Side-chain substitutions in a minibinder against a Lactobacillaceae phage protein

The target is a phage protein from Lactobacillaceae, or possibly one domain of it: MSKSEIFKKAWVLAKAGAVRFGGSSKDYFAASLKIVYAIPATFVLDVASSNHKPAWCARITGLDKRYGFKREFVNGGNGHWELADGVYNWGRGSKREYLIVSNGNAHVVYDDDVKLMFA

The starting design is a minibinder of 69 residues: QLVSKARYKEAKELAKPFVKFFMKTRKKPDPSDPENAAIFRVEEEEFARIIVRVLYGDEDEEEEEEEAQ

This is the structural model for those sequences.
């Protein structure tokens, strides 16, 4: 997260504090800045996983002519991963999803979107 | 948006000292009084939701003109 984004979010949070607890946004800014700095920039993917139907997660690192994408499995496993910024593919049984992780947020995308990102 | 339970738990922990500090600073109910504990828990949960929304949500959706009139 850039310094500009950090300060913008800290001011939004400080305004929310002032609305809820009274006073002005300036009274809350230092504490709000500490909160924004303390929040991890990783996304926690937490999905069902078992010995019979294990979940998996891989970071996509590029295109592959044989297999479509280059994938590197994310360490951790058992359905719980902390994901930094990047593009990921995860699955369990027949379920498969692609995720874009940015600043601790994730959103679902599709294989065509991912191909365009690496083309 | 996907928001994990761990992220909400982290936000609650960060909200506790924030709420305690500003409620005390603004002469709100005394946190040492056990009858006020429920008030502080509610404020911590509410502010934790705000933290998650600000850090991981899209703030622009709430600023749209749709609330005008």
């Amino acid at each position: 997260m850039s310094k500009s984004e950090i300060f913008k979010k800290a001011w939004v949070l400080a305004k929310a504090g002032a609305v809820r607890f009274g006073g002005s946004s300036k009274d809350y800014f230092a504490a709000s800045l500490k909160i924004v700095y303390a929040i991890p920039a990783t996304f926690v993917l937490d999905v069902a996983s078992s010995n019979h139907k294990p979940a998996w997660c891989a970071r996509i690192t590029g295109l592959d002519k044989r297999y479509g994408f280059k994938r590197e499995f994310v360490n951790g496993g058992n359905g719980h991963w902390e994901l930094a910024d990047g593009v990921y593919n995860w699955g369990r049984g027949s379920k498969r999803e692609y995720l874009i992780v940015s600043n601790g947020n994730a959103h679902v995308v599709y294989d065509d979107d991912v191909k365009l990102m690496f083309a | 948006q996907l928001v994990s339970k761990a992220r909400y738990k982290e936000a609650k922990e960060l909200a506790k000292p924030f709420v305690k500090f500003f409620m005390k600073t603004r002469k709100k109910p005394d946190p040492s009084d056990p009858e006020n504990a429920a008030i502080f828990r509610v404020e911590e949960e509410e502010f934790a939701r705000i933290i998650v929304r600000v850090l991981y949500g899209d703030e622009d959706e709430e600023e749209e003109e749709e609330e005008a009139q």

All structures and outcomes here are computed predictions, so real binding may differ.

The binder lays two helices against a largely hydrophobic, helical face of the target. From the first helix, L14, F18 and F22 cover a patch that includes target F21, Y28, I35 and I39. From the second, F47, I51, V54 and L55 sit around target K9, L13, I35 and V36. At one edge, binder R26 and E43 form salt bridges with target D27 and R20, respectively. At the other, the binder's N-terminal residues lie beside target T42, F43 and V44. Each mutant is built on the running best, which is initially this design.

1. The first mutant combines V3Q, A6R, F47Y and L55M. Binder V3 grazes target F43, A6 touches target V44, F47 rests on target L13, G17 and F21, and L55 meets target K9, V36 and I39. For this mutant, the interface is predicted to bind far better. Q3, R6 and Y47 hydrogen-bond to the backbone of target V44, T42 and L13, respectively, while M55 keeps its hydrophobic partners and bonds through its backbone to target K9. Adding hydrogen bonds while retaining most of the packing probably helps, though no single substitution can take the credit. All four are carried forward.

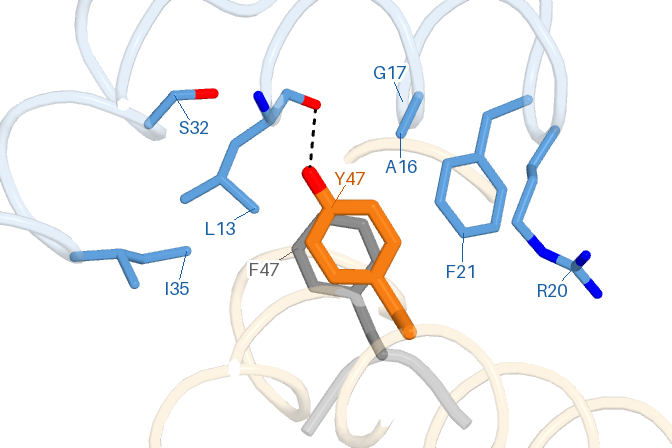
F47Y is shown near target L13, A16, G17 and F21, with the old side chain gray, the new one orange and target residues blue. Dashes in these pictures mark polar contacts in a single prediction; the text counts only contacts that most of the models share.

2. M55R replaces the methionine lying against target V36 and I39. Checked in silico, it looks like a large downgrade and is dropped. No reliable bound arrangement emerges. A plausible reason is that arginine brings a positive charge onto a hydrophobic patch, close to the like charge of target K9.

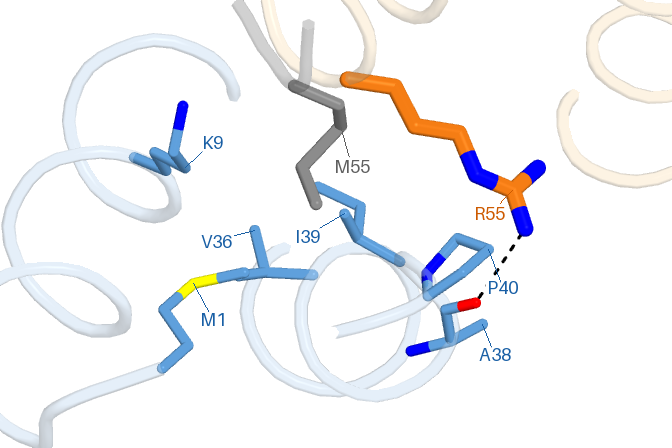
M55R is shown with target K9, V36, I39 and P40.

3. E46P, Y47E, I50K and I51V alter the second helix, where E46 touches target R20, Y47 bonds to target L13, I50 meets target A16 and I51 meets target I35. The calculations indicate that the set strongly disfavors complex formation, so it is discarded. The binder cannot be placed with confidence. Proline may distort the helix, and the new charges may suit this nonpolar surface poorly, but the effects cannot be separated.

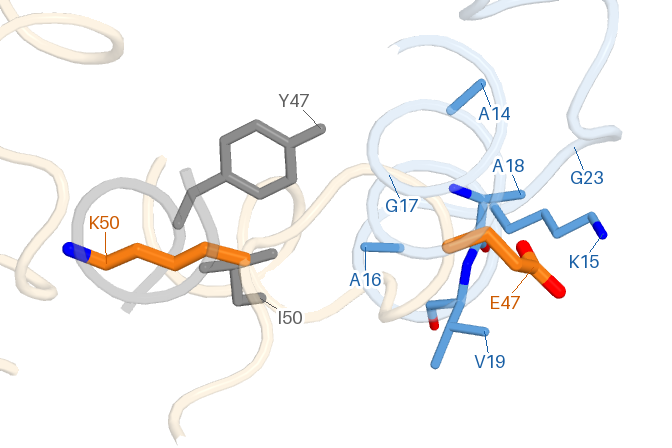
Y47E and I50K are overlaid on the earlier design's pose, near target K15, A16, G17 and V19.

4. E43D shortens the glutamate that pairs with target R20 and leans on target F21. Relative to the running best, it makes a poorer predicted binder and is not kept. D43 holds no lasting contact, although binder V42 now reaches target F21. Aspartate has the same charge but seems too short to maintain the salt bridge.

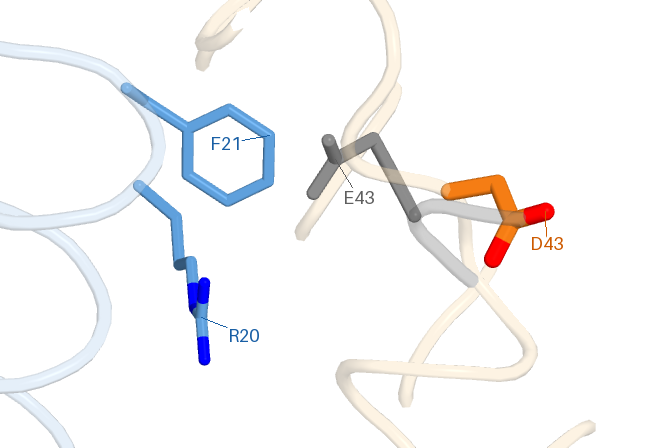
E43D is shown beside target R20 and F21.

5. I51E puts a carboxylate in place of the isoleucine resting on target I35. This mutant is modelled as a much weaker binder than the running best, which stands. It has no dependable docked position, probably because burying an unpaired charge among hydrophobic side chains is costly.

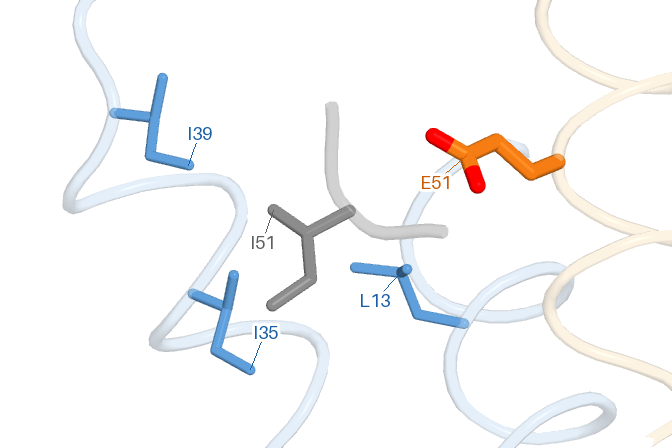
I51E is overlaid on the earlier design's pose, with target L13, I35 and I39.

6. R6L replaces the arginine that bonds to the backbone of target T42 and lies on target V44. In the model, it renders the binder far less sticky toward the target, so R6 stays. L6 finds no stable partner, and binder R7 loses a hydrogen bond to the backbone of target G104. This position appears to need arginine's reach and polar tip, which leucine lacks.

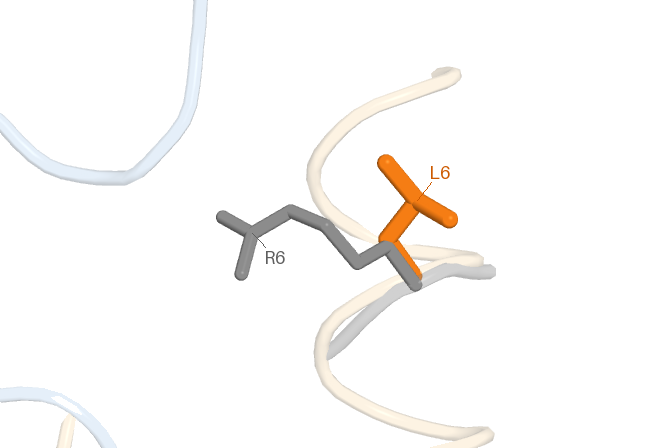
R6L is shown with the old binder laid onto the new pose and no target residue close enough to draw.

7. F22Y, R26K, E43G and Y56K come together. F22 sits among target F21, Y28 and A31, R26 and E43 make the edge salt bridges, and Y56 contacts target I39, A41, G104 and N105. The resulting interface is predicted to bind far worse, and none of the four is retained. With no trustworthy complex to inspect, the cause is uncertain, but disturbing two aromatic contacts and both salt bridges may remove too much support at once.

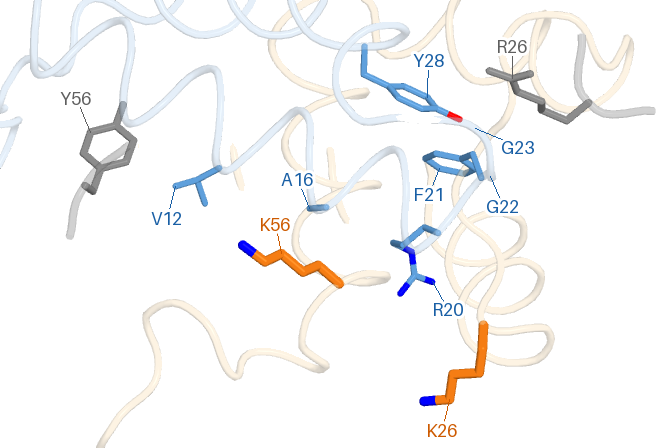
Y56K and R26K are overlaid on the earlier design's pose, with target residues including R20, F21 and Y28.

8. I51Y enlarges the side chain facing target I35, while D58A changes a loop residue with no regular target contact. In silico, the pair looks like a major downgrade and is set aside. The prediction settles on no clear binding mode. Crowding by the tyrosine is the likelier cause, given where it sits, though it is not tested alone.

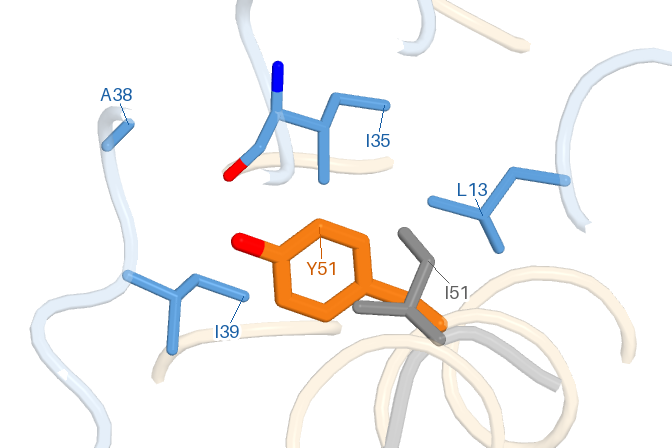
I51Y is overlaid on the earlier design's pose, among target L13, I35, A38 and I39.

9. R26H exchanges the arginine paired with target D27 for histidine. The calculations indicate that this favors complex formation, and the mutant becomes the running best. H26 nestles against target F21, G22 and Y28, and binder K27 gains a contact with target F21. A compact ring on this aromatic patch may be worth more than a salt bridge at the rim, where water competes for the charges.

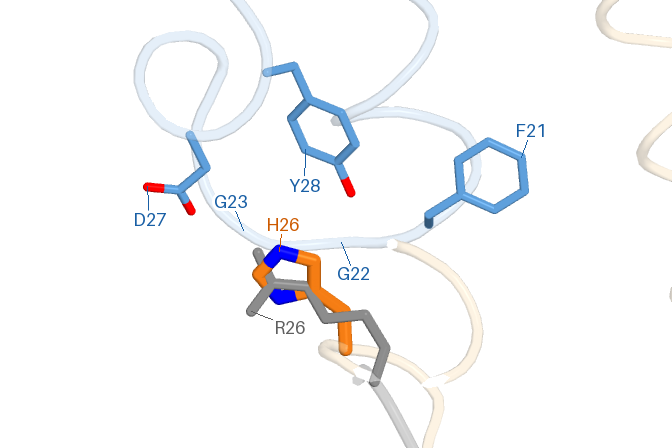
R26H is shown with target F21, G22, D27 and Y28.

10. V54T introduces a hydroxyl where valine touches target K9, V12 and L13. Relative to the running best, it makes an essentially equivalent predicted binder, and valine stays. T54 touches the same residues, with small contact changes elsewhere. Threonine's similar branched shape probably explains the tolerance.

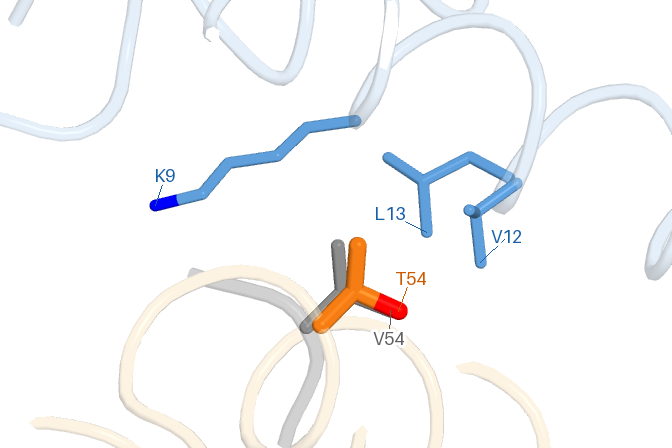
V54T is shown against target K9, V12 and L13.

11. Q3I and H26K change opposite ends of the first helix. Q3 lies on target F43 and V44 and bonds to the latter's backbone, while H26 covers target F21, G22 and Y28. This mutant is computed to be a far weaker binder than the running best and is dropped. I3 only brushes target N105, K26 merely skims the histidine's patch, and binder K27 leaves target F21. Both ends seem to loosen, so neither substitution can be blamed alone.

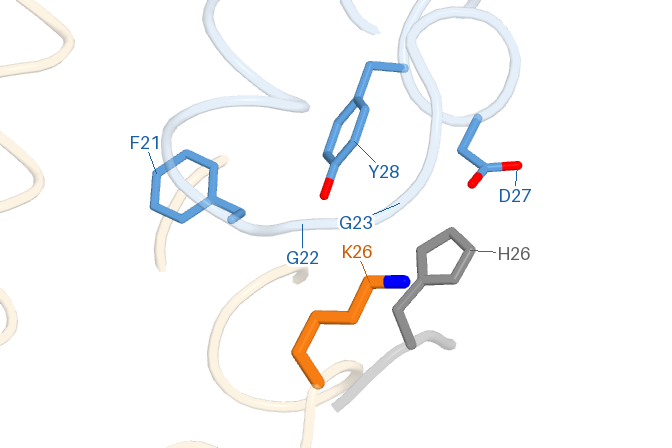
H26K is shown near target F21, G22, G23 and Y28.

12. This mutant carries F22Y, R41E, E43G and V54T. F22 contacts target F21, D27, Y28 and A31, R41 has no consistent partner, E43 pairs with target R20, and V54 meets target K9, V12 and L13. The set is expected to leave the binder much less sticky, and it is not adopted. No convincing complex results. Since V54T alone is neutral, suspicion falls on the others, especially F22Y and E43G, which also occur in mutant 7.

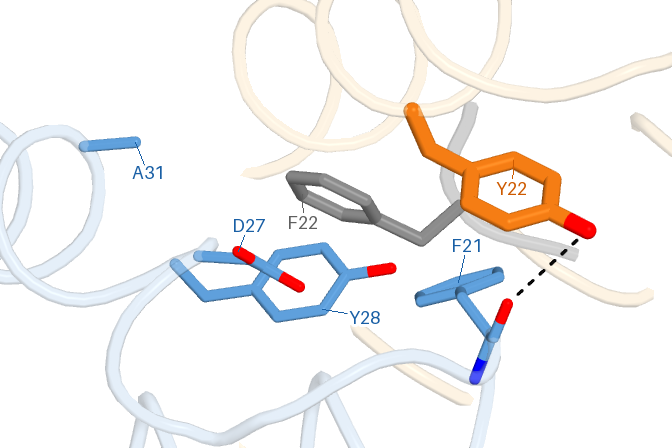
F22Y is shown among target F21, D27, Y28 and A31.

13. F22Y and V54T now join K27G and E43L. Both K27 and E43 touch target F21, and E43 also holds target R20. For this mutant, the modelled interface binds far worse, leaving the running best unchanged. Y22 and L43 touch only target F21, G27 has no steady contact, and T54 keeps valine's partners. Binder E46 takes over the salt bridge, but binder M23 and H26 come away from target F21. Thinner packing around the aromatic patch is a likely cause.

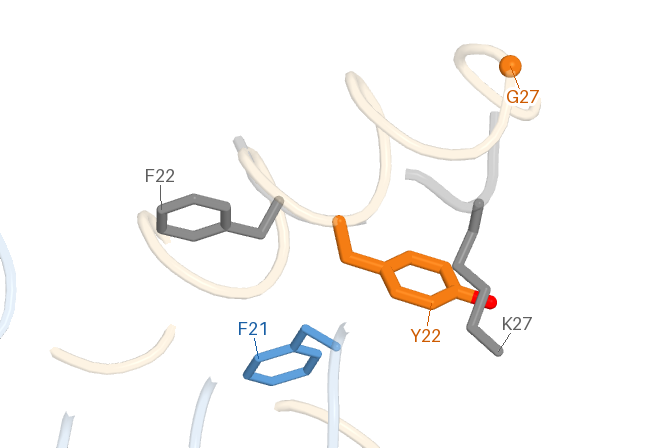
F22Y and K27G are shown near target F21, with the old binder laid onto the new pose.

14. K20R changes a first-helix lysine that makes no sustained contact with the target. Checked in silico, it looks like a wash and is not carried forward. The arginine also stays clear of the target. Some contacts lapse elsewhere, including that of binder H26 with target Y28, but conserving the charge outside the interface seems to matter little.

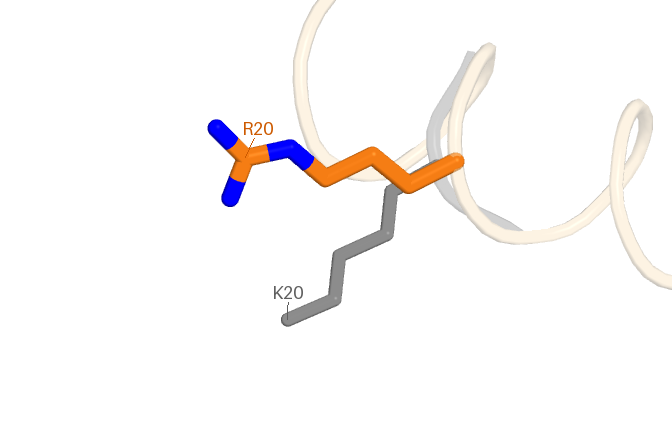
Binder K20R is shown with no target residue near enough to draw.

15. Q3M and E43A replace the glutamine bonded to target V44 and the glutamate paired with target R20. The calculations indicate that they strongly disfavor complex formation, and both are discarded. M3 makes no lasting contact, A43 retains only target F21, and binder R6, R7 and E10 each lose a contact. Giving up polar anchors at both edges may explain the drop.

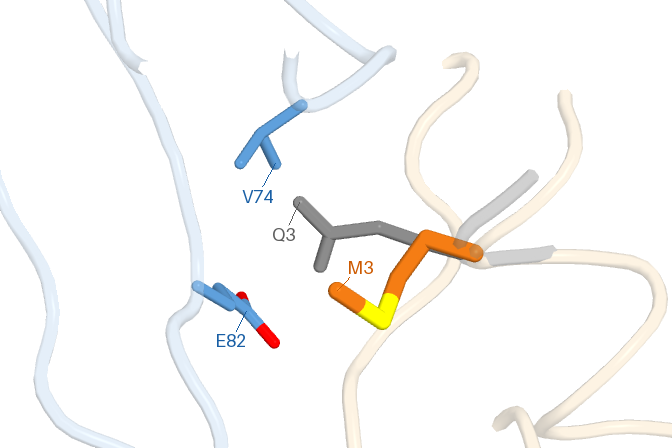
Q3M is shown with target V74 and E82, with the old binder laid onto the new pose.

16. Y47W and V54L enlarge two second-helix residues. Y47 bonds to the backbone of target L13 and covers target A16, G17 and F21, while V54 meets target K9, V12 and L13. Relative to the running best, the pair makes a poorer predicted binder and is not kept. Both new side chains retain their neighbors, but W47 lacks the tyrosine's hydrogen bond. Despite new polar contacts at other positions, binder E10, L14 and F18 lose some packing, which suggests that the extra bulk shifts the first helix.

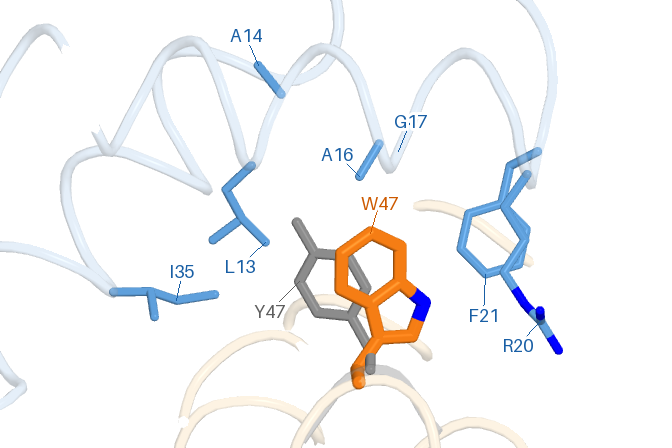
Y47W is shown with target L13, A16, G17 and F21.

17. R7L replaces the arginine bonded to the backbone of target G104, and H26R restores arginine where histidine covers target F21, G22 and Y28. This mutant is predicted to be a much weaker binder than the running best and is dropped. Its placement on the target is unresolved. It differs from mutant 1, which docks well, only by R7L, so R7 appears to be an important polar anchor.

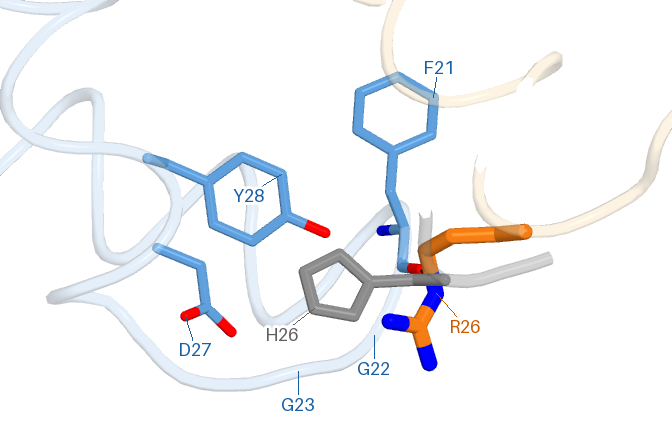
H26R is shown beside target F21, G22, D27 and Y28.

18. Q1S and Q3I alter the N-terminus, where Q1 has no stable partner and Q3 holds target F43 and V44. In the model, they render the binder stickier toward the target, and both are kept. S1 remains free, but I3 now lies on target H80, W81 and E82. Binder R6 and R7 leave target V44 and G104 to form salt bridges with target E82, and binder L2 meets target G76. This new seating probably supplies the gain. It does not appear with Q3I in mutant 11, so isoleucine's value seems to depend on the accompanying substitutions.

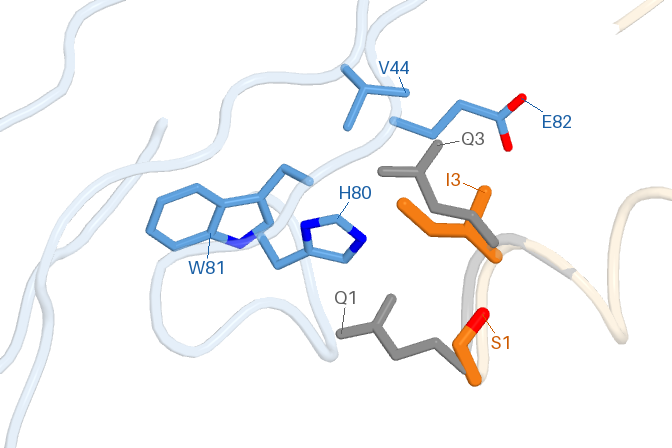
Q3I and Q1S are shown with target V44, H80, W81 and E82, with the old binder laid onto the new pose.

The best design overall is mutant 18, which is predicted to bind far better than the start and differs from it by Q1S, V3I, A6R, R26H, F47Y and L55M: SLISKRRYKEAKELAKPFVKFFMKTHKKPDPSDPENAAIFRVEEEEYARIIVRVMYGDEDEEEEEEEAQ

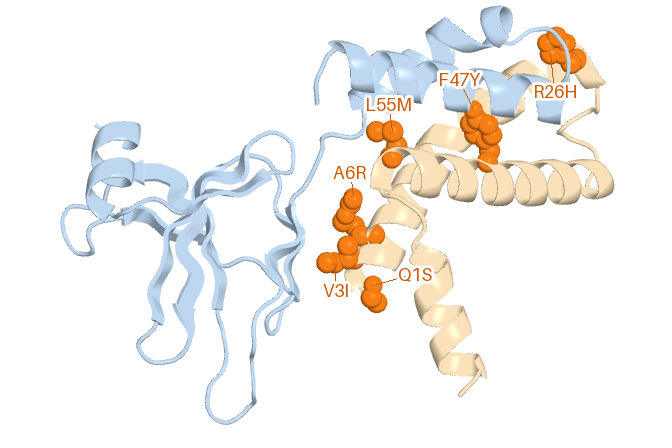
The final complex is shown with the target pale blue, the binder pale orange and the side chains that differ from the start as orange spheres.

Against this target, the predictions favor a closely fitted hydrophobic center. Binder L14, I51 and M55 cover the area around target I35, V36 and I39, while binder F18, F22 and H26 bring rings to target F21 and Y28. The favored design also has tyrosine at binder position 47, bonding to the backbone of target L13, and a small branched residue at 54, where valine and threonine serve about equally.

At the edges, the predictions favor long charged side chains: glutamate at binder position 43 for target R20, and arginines at 6 and 7, which pair with target E82 when binder I3, accompanied by S1, sits by target W81. They disfavor charge at binder positions 51 and 55, a shorter acid at 43, and leucine at 6 or 7. Extra bulk at 47, 51 or 54 and tyrosine at 22 also look unpromising, although that evidence comes only from combined substitutions.